The target is protein-ribulosamine 3-kinase from Rhodosorus marinus.

Target sequence: MMHMSSAMDEIHEGKFGFVINNYLSLTPMDNRWTNDWSEFLARRMSLLLRSLFEPKVYARAPFKKDESSELINLTEKLIGSLKDRFADVPVKPSLLHGDLWIGNAGFTKDKAVVYDPACFFGHSEMDLAIMELFGGFTDKFYNAYHSRIPKAEGFEERSKIYKVYHYLNQLNLFGNEQVKVEVIKLLRELVES

Starting binder sequence: MRSKDEVRVKNIRVYLDDGRVVIENDNKEDAGFFPIEIQDVLYEYLSGEEREIFKELLRRKRR

Computed backbone of the complex, before any changes:
């Protein structure tokens, strides 16, 4: 009996991306296969930043001039730092849900369920970041998860980066004023430390 | 074969229900299943046919 290449080898071959381009809610995602995680993440964050200033999106969530300057400057600094931040971080491609907030999770007495994934092969910590960002999951859940998969060194700092990513997507979709405040606060923590 | 509107891999079903993609675990409620781990299990076990069904389910956007 011959072992064929694993499904992982056929699908991602150690790369980040997905077999099809898809959507995170209404946001189109470029899932072109990429060897380096920091490069893949930078591409997605750059797209989300630039799309905020497309006329249709911007009209939904106008920024004050000093807000937009600060957001752009801090986000570009963060994006430019990603290669160094991940230089010593071994990121294994994992199939993510990609949109795992409490509204896309459920359960019965017998079964756990999730809904409407925006799948791609990426860093598993991104799914944890969106779950934490929007709430609804308990400390008991996170303690159980991390008892099996301990937080790697730098987890908390990377969680902030992934929350910026998810906040940028939320701004593209809805343009919430409180989210503008939160993402700038988080960016200052990451860039101006 | 068109009769398969779902993928079943180990304890996990993936199917379309009223325009939503659903991923559920058929294991017992507390059997160590976490929502985030469903995806890790799926990518290890997809066959060619199951992969095509899974991709088609994920292409759902409308409604």
């Amino acid at each position: 009996m011959m072992h064929m290449s694993s499904a992982m080898d056929e699908i991602h071959e150690g790369k980040f991306g997905f077999v099809i381009n898809n959507y995170l809610s209404l946001t189109p995602m470029d899932n072109r296969w990429t060897n380096d995680w920091s490069e893949f993440l930078a591409r997605r964050m750059s797209l989300l930043l630039r799309s905020l200033f497309e006329p249709k999106v911007y009209a939904r969530a106008p920024f004050k001039k000093d807000e937009s300057s600060e957001l752009i400057n801090l986000t570009e600094k963060l994006i430019g730092s990603l290669k160094d931040r991940f230089a010593d971080v071994p990121v294994k491609p994992s199939l993510l849900h990609g949109d795992l907030w409490i509204g896309n999770a459920g359960f019965t007495k017998d079964k756990a369920v999730v809904y409407d994934p925006a799948c791609f092969f990426g860093h598993s910590e991104m799914d944890l970041a969106i779950m934490e960002l929007f709430g609804g999951f308990t400390d008991k859940f996170y303690n159980a998860y991390h008892s099996r998969i301990p937080k790697a060194e730098g987890f908390e700092e990377r969680s902030k980066i992934y929350k910026v990513y998810h906040y940028l997507n939320q701004l593209n979709l809805f343009g919430n004023e409180q989210v503008k405040v939160e993402v700038i606060k988080l960016l200052r923590e990451l860039v101006e430390s | 074969m068109r009769s398969k509107d779902e993928v079943r891999v180990k304890n996990i079903r993936v199917y379309l229900d009223d325009g939503r993609v659903v991923i559920e675990n058929d294991n017992k409620e507390d059997a160590g299943f976490f929502p985030i781990e469903i995806q890790d299990v799926l990518y290890e076990y997809l066959s060619g046919e199951e992969r095509e069904i899974f991709k088609e389910l994920l292409r759902r956007k409308r409604r």

All structures and binding outcomes described here are computational predictions, with no experimental measurements behind them.

What happens with Asp30Val, in a binder loop where the aspartate makes no steady contact with the target? The candidate ranks far worse than the parent sequence, meaning the best design so far, and the model can no longer place it reliably. Interface contacts don't explain this. Aspartate often stabilizes turns, so the loop may need it to hold its shape.

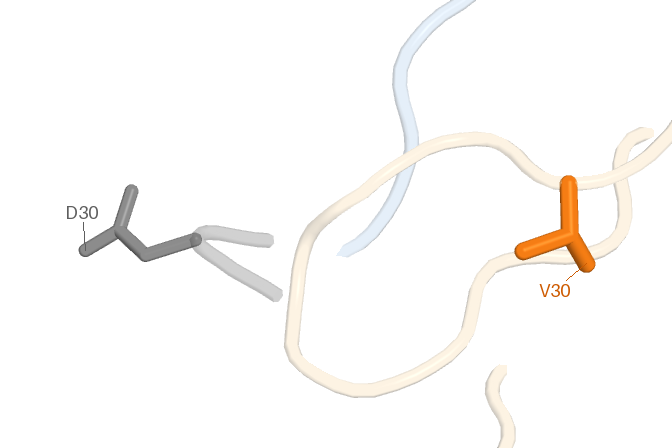
Asp30Val overlaid on the parent's pose, with the old side chain gray and the new one orange; target residues, blue in these close-ups, are too distant to appear. The close-ups each come from a single predicted structure, whose polar contacts are dashed; a bond that most other predictions lack is treated as absent in the text.

How does Asn25Ile fare in the binder's third strand, where the asparagine forms a backbone-to-backbone hydrogen bond with the target's Ala112? Predicted binding is essentially unchanged, and Asn25 stays. Isoleucine keeps the bond, which needs no side chain. The pose shifts and the binder picks up contacts with the target's Phe107, Asp110 and Ala112, to no net benefit.

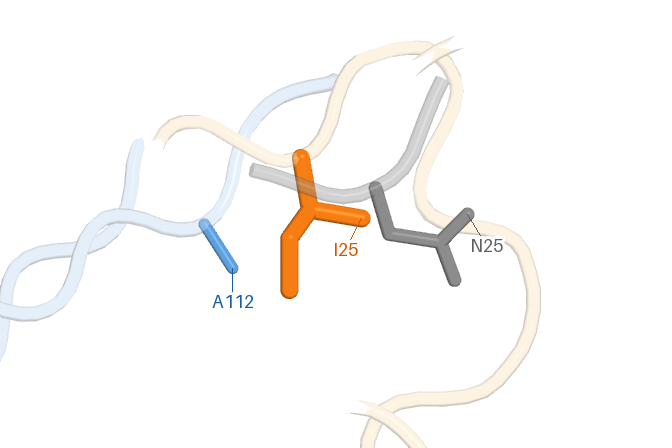
Asn25Ile beside the target's Ala112.

What about Ile23Phe on the same strand? The isoleucine pairs its backbone with the target's Val114 and rests against both Val114 and Pro117. This substitution is computed to be unfavorable, and no dependable pose emerges. Phenylalanine is also hydrophobic, but its rigid ring may be too bulky for a space that suits a compact, branched side chain.

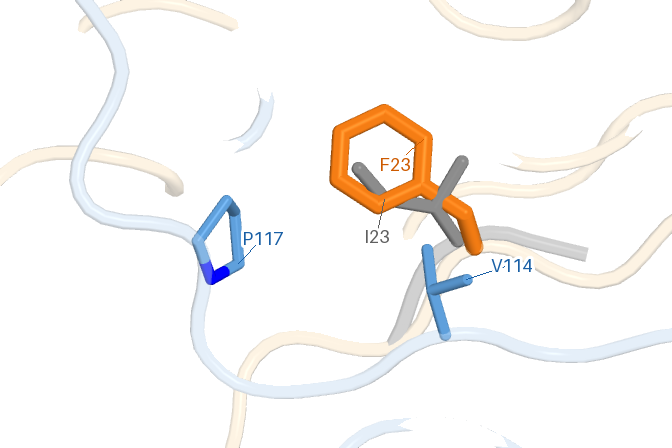
Ile23Phe with the target's Val114 and Pro117.

Next door, the binder's Glu24 forms a salt bridge with the target's Lys111 and lies against Val113, so what does Glu24Asn do? The candidate ranks worse, and its position on the target becomes uncertain. Asparagine is shorter and neutral, and losing the attraction to the lysine is a plausible cause.

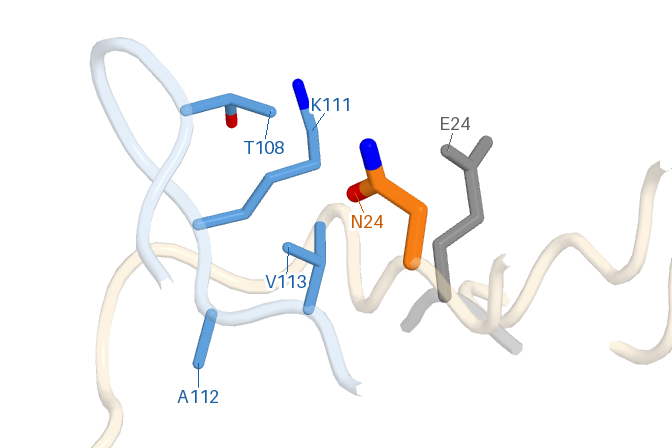
Glu24Asn near the target's Thr108, Lys111, Ala112 and Val113.

What comes of Lys55Ile in the binder's second helix, where the lysine touches the target's Val19? This candidate is predicted to bind much more tightly and becomes the parent sequence. The isoleucine nestles against Phe18, Val19 and Ile20 in a target loop, while the binder's Ile38 gains contact with the target's Val114. That loop offers a greasy surface, which a branched hydrocarbon probably covers far better than a flexible, charged lysine.

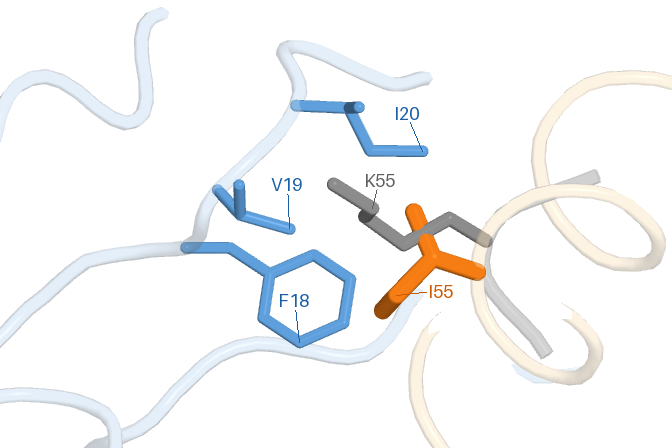
Lys55Ile against the target's Phe18, Val19 and Ile20.

How does the binder's first helix respond to Phe33Tyr, given that the phenylalanine only grazes the target's Phe107 and Ala112? Predicted binding is reduced, so Phe33 remains. The tyrosine brushes the target's Ala144 instead, and such light contacts say little about the cause. The added hydroxyl may simply lack a good partner.

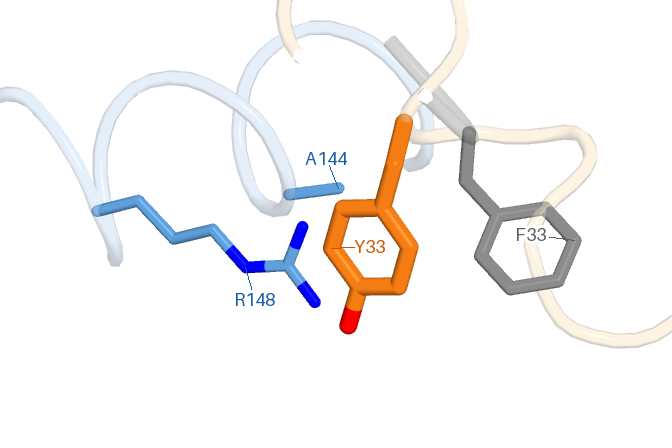
Phe33Tyr near the target's Ala144 and Arg148, with the old binder overlaid on the new pose.

What does Lys61Leu do in the loop at the binder's tail? The lysine lies against the target's Asp116 and hydrogen-bonds to the backbone of Asp116 and Pro117. The candidate ranks far worse than its parent. Leucine still touches Asp116, but its side chain cannot donate hydrogen bonds and brings no positive charge to this acidic spot, which likely accounts for the drop.

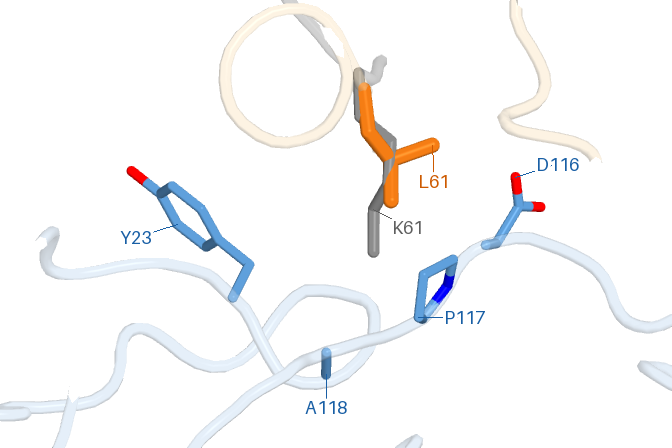
Lys61Leu with the target's Tyr23, Asp116, Pro117 and Ala118.

How does Asn25Ile behave now that the parent sequence carries Ile55? The asparagine's contact is still its backbone bond to the target's Ala112. Once more the ranking hardly moves, and the substitution is not kept. The bond survives as the pose shifts, with the binder's Phe33 gaining target contacts and its Ile36 losing some. In both backgrounds, the backbone seems to be what counts at position 25.

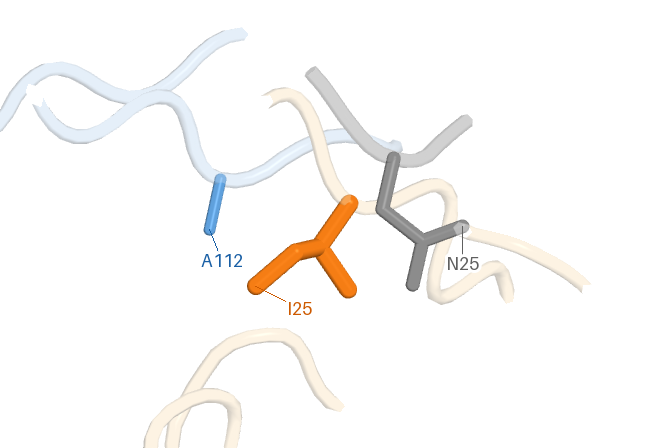
Asn25Ile in the Ile55 background, next to the target's Ala112.

What follows from Ile38Leu in the binder's first helix, where the isoleucine sits against the target's Ala112 and Val114? The binder is predicted to bind more weakly. Leucine holds no consistent contact with the target. The two residues have identical atoms but branch at different points, so shape probably determines which one reaches this strand.

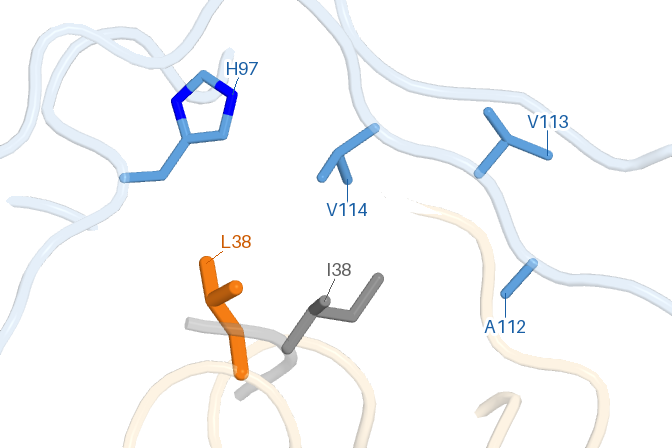
Ile38Leu near the target's His97, Ala112, Val113 and Val114.

What is the effect of Lys61Glu, reversing the charge of the binder residue that bonds to the backbone of the target's Asp116 and Pro117? It is computed to be strongly unfavorable. The glutamate puts a negative charge close to Asp116, and farther away the binder's Glu24 loses its salt bridge to the target's Lys111. Repulsion may contribute, but neutral leucine also fared badly, so the shared problem is probably the loss of lysine's charged, hydrogen-bonding tip.

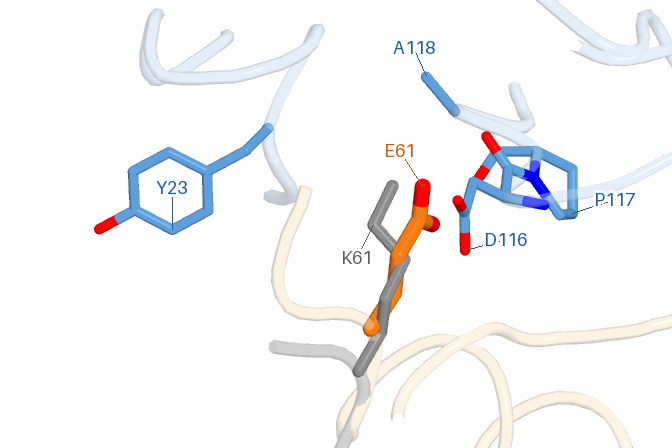
Lys61Glu with the target's Tyr23, Asp116, Pro117 and Ala118.

Where does Arg51Ile lead, in the binder's second helix, where the arginine leans on the target's Ile11? The candidate ranks about level with the parent sequence, which keeps Arg51. Isoleucine touches the target's Ala7, Met8 and Ile11, and the binder's Tyr43 gains neighbors along that same stretch. The extra packing brings no clear reward, perhaps because arginine's long hydrocarbon stem already does a similar job.

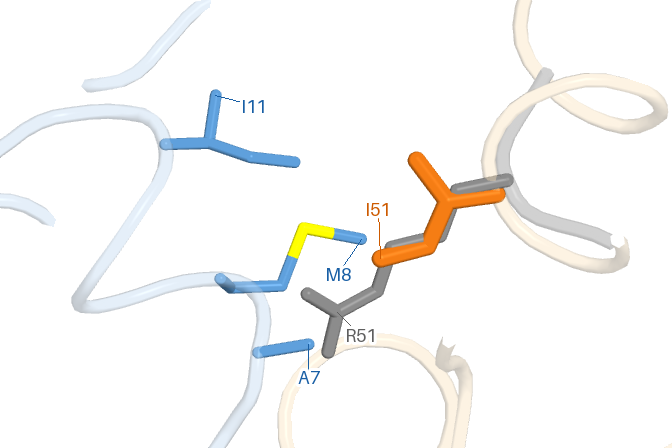
Arg51Ile beside the target's Ala7, Met8 and Ile11.

What happens with Gln39Trp in the binder's first helix, where the glutamine lies along the target's Leu95, Leu96 and His97? Predicted binding is reduced. Tryptophan keeps those neighbors and also reaches Pro117 and Cys119, but the binder's Lys61 loses its hydrogen bond to the backbone of the target's Asp116. The large ring may crowd that loop, or a polar side chain may suit the site better.

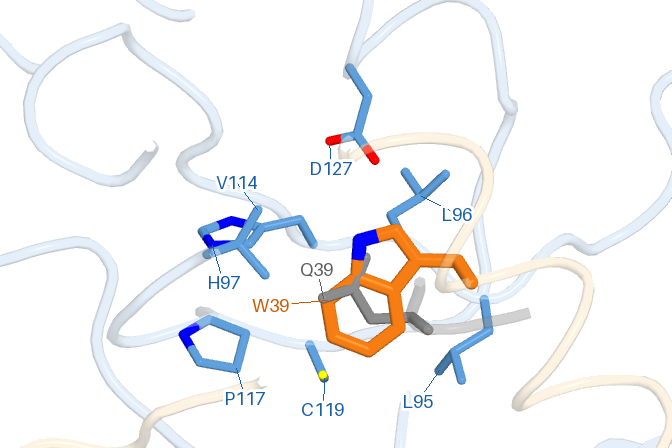
Gln39Trp among the target's Leu95, Leu96, His97, Pro117 and Cys119.

How does Ile36Val turn out, given that this binder isoleucine touches the target's Leu100, Asp127, Leu128, Met131 and Tyr145? There is no appreciable change in predicted binding, and Ile36 is retained. Valine still meets Leu100, Asp127 and Tyr145 but falls short of Leu128 and Met131. Those last contacts apparently add little, though a new one between the binder's Tyr43 and the target's His12 could offset their loss.

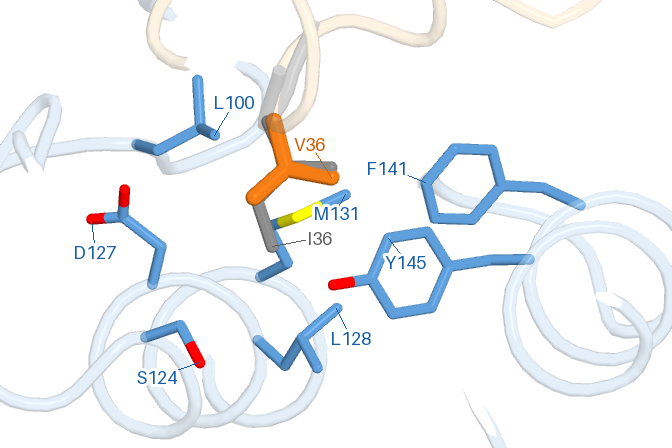
Ile36Val with the target's Leu100, Asp127, Leu128, Met131 and Tyr145.

Back on the binder's third strand, what does Val22Ser do where the valine rests on the target's Tyr115? This candidate ranks far worse, and the model finds no convincing way to dock it. Serine offers the aromatic ring little hydrophobic surface and favors strand structure less than valine does, so both packing and strand pairing may suffer.

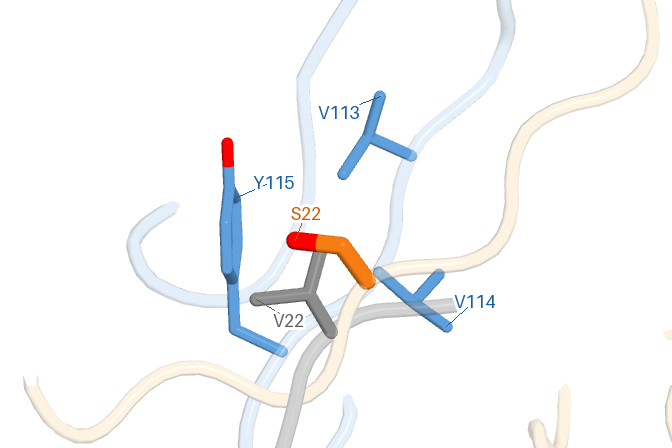
Val22Ser overlaid on the parent's pose, near the target's Val113, Val114 and Tyr115.

What about Glu24Gln, which keeps the length of the binder side chain that bridges to the target's Lys111 and touches Val113? The prediction is for weaker binding. Glutamine lies against Thr108, Lys111 and Val113 but cannot form the salt bridge. Since both asparagine and glutamine rank below glutamate, the negative charge looks like the important feature.

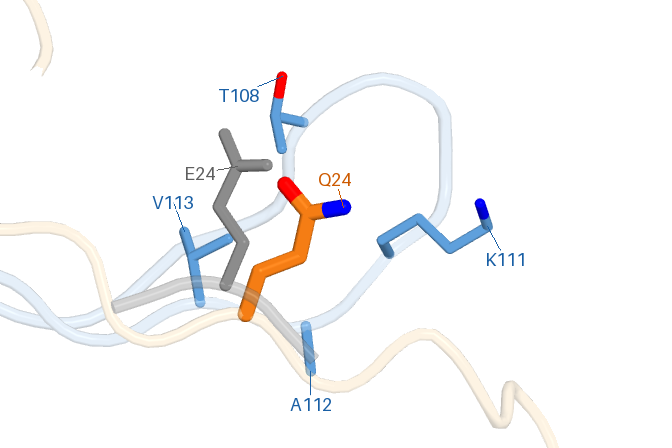
Glu24Gln beside the target's Thr108, Lys111, Ala112 and Val113.

What results from Tyr43Val in the binder's first helix, where the ring contacts the target's Met8, Leu95 and Phe121? The substitution is computed to be unfavorable. Valine reaches only Leu95, and the binder's Ile36 also slips away from several target neighbors. A large side chain seems necessary to span this hydrophobic patch, and valine is a poor helix former as well.

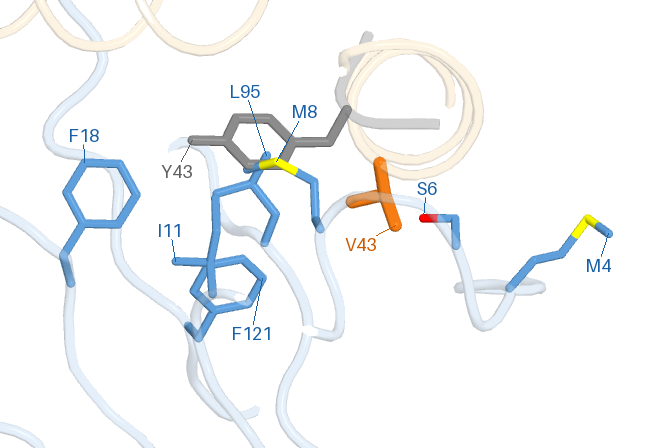
Tyr43Val near the target's Met8, Leu95 and Phe121.

How does Val21Ala fare on the binder's third strand? The valine hydrogen-bonds through its backbone to the target's Asp116 and sets its side chain against Pro117. Predicted binding is sharply reduced. Alanine preserves the hydrogen bonds but loses the proline contact, and the binder's Asp26 and Ile36 give up some packing too. Backbone pairing is evidently not enough here, and valine's branches likely help seat the strand.

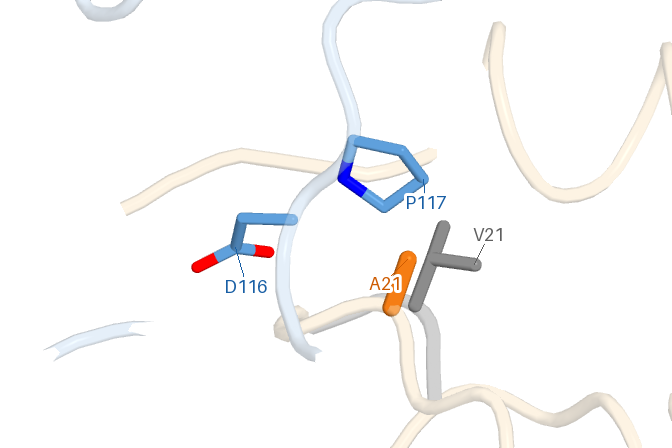
Val21Ala with the target's Asp116 and Pro117.

What does Pro35Leu do in the binder's first helix, where the proline touches the target's Leu100, Phe107, Phe137 and Phe141? The candidate is predicted to bind more tightly and becomes the parent sequence. The pose shifts, placing the leucine against Leu100, Asp127, Phe141 and Tyr145. It takes over the Leu100 and Asp127 contacts from the binder's Ile36, while the binder's Phe33 settles against the target's Ala144 and Arg148. The longer side chain probably fills this largely hydrophobic site better, though the rearrangement of the helix may contribute too.

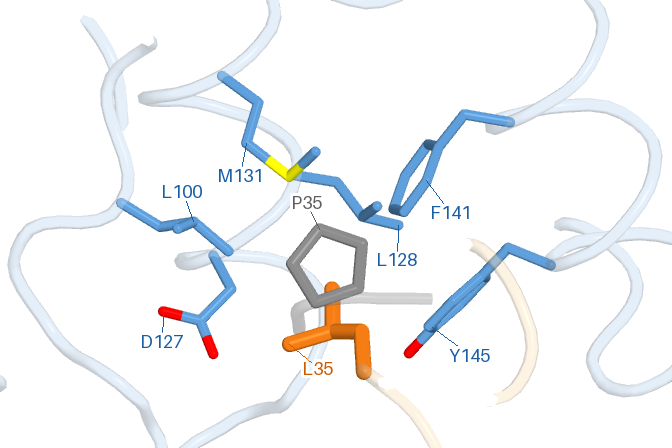
Pro35Leu among the target's Leu100, Asp127, Phe141 and Tyr145, with the old binder overlaid on the new pose.

The best design overall carries Lys55Ile and Pro35Leu. It ranks far better than the starting binder, and its interface is modelled with confidence.

Final binder sequence: MRSKDEVRVKNIRVYLDDGRVVIENDNKEDAGFFLIEIQDVLYEYLSGEEREIFIELLRRKRR

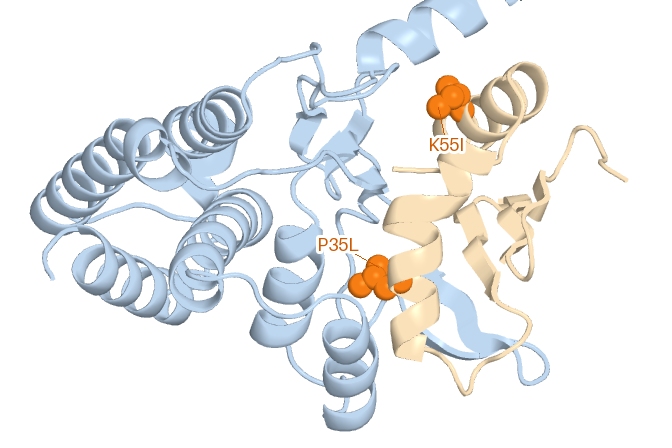
The final complex, with the target pale blue, the binder pale orange and the substituted side chains Leu35 and Ile55 as orange spheres.

Against this target, the predictions favor a binder strand paired backbone to backbone with the stretch from Ala112 to Asp116. That strand does best with branched hydrophobic residues at binder positions 21, 22 and 23, covering the target's Val114, Tyr115 and Pro117. Alanine at 21, serine at 22 and phenylalanine at 23 are all disfavored, whereas position 25 accepts asparagine or isoleucine. The preferred charges are a glutamate at binder position 24 for the target's Lys111 and a lysine at 61 beside the target's Asp116.

On the binder's helices, the predictions reward aliphatic side chains on the target's hydrophobic patches: isoleucine at 55 for Phe18, Val19 and Ile20, and leucine at 35 for Leu100, Phe141 and Tyr145. They also favor keeping the binder's Phe33, Ile38 and Tyr43, along with Gln39, which in the final model hydrogen-bonds to the target's Asp127 and Tyr145. Binder positions 36 and 51 tolerate the substitutions tried there. The things to avoid are neutralizing or reversing the paired charges, adding bulky rings at 23 or 39, and assuming that a loop residue such as the binder's Asp30 is free to change because it sits away from the target.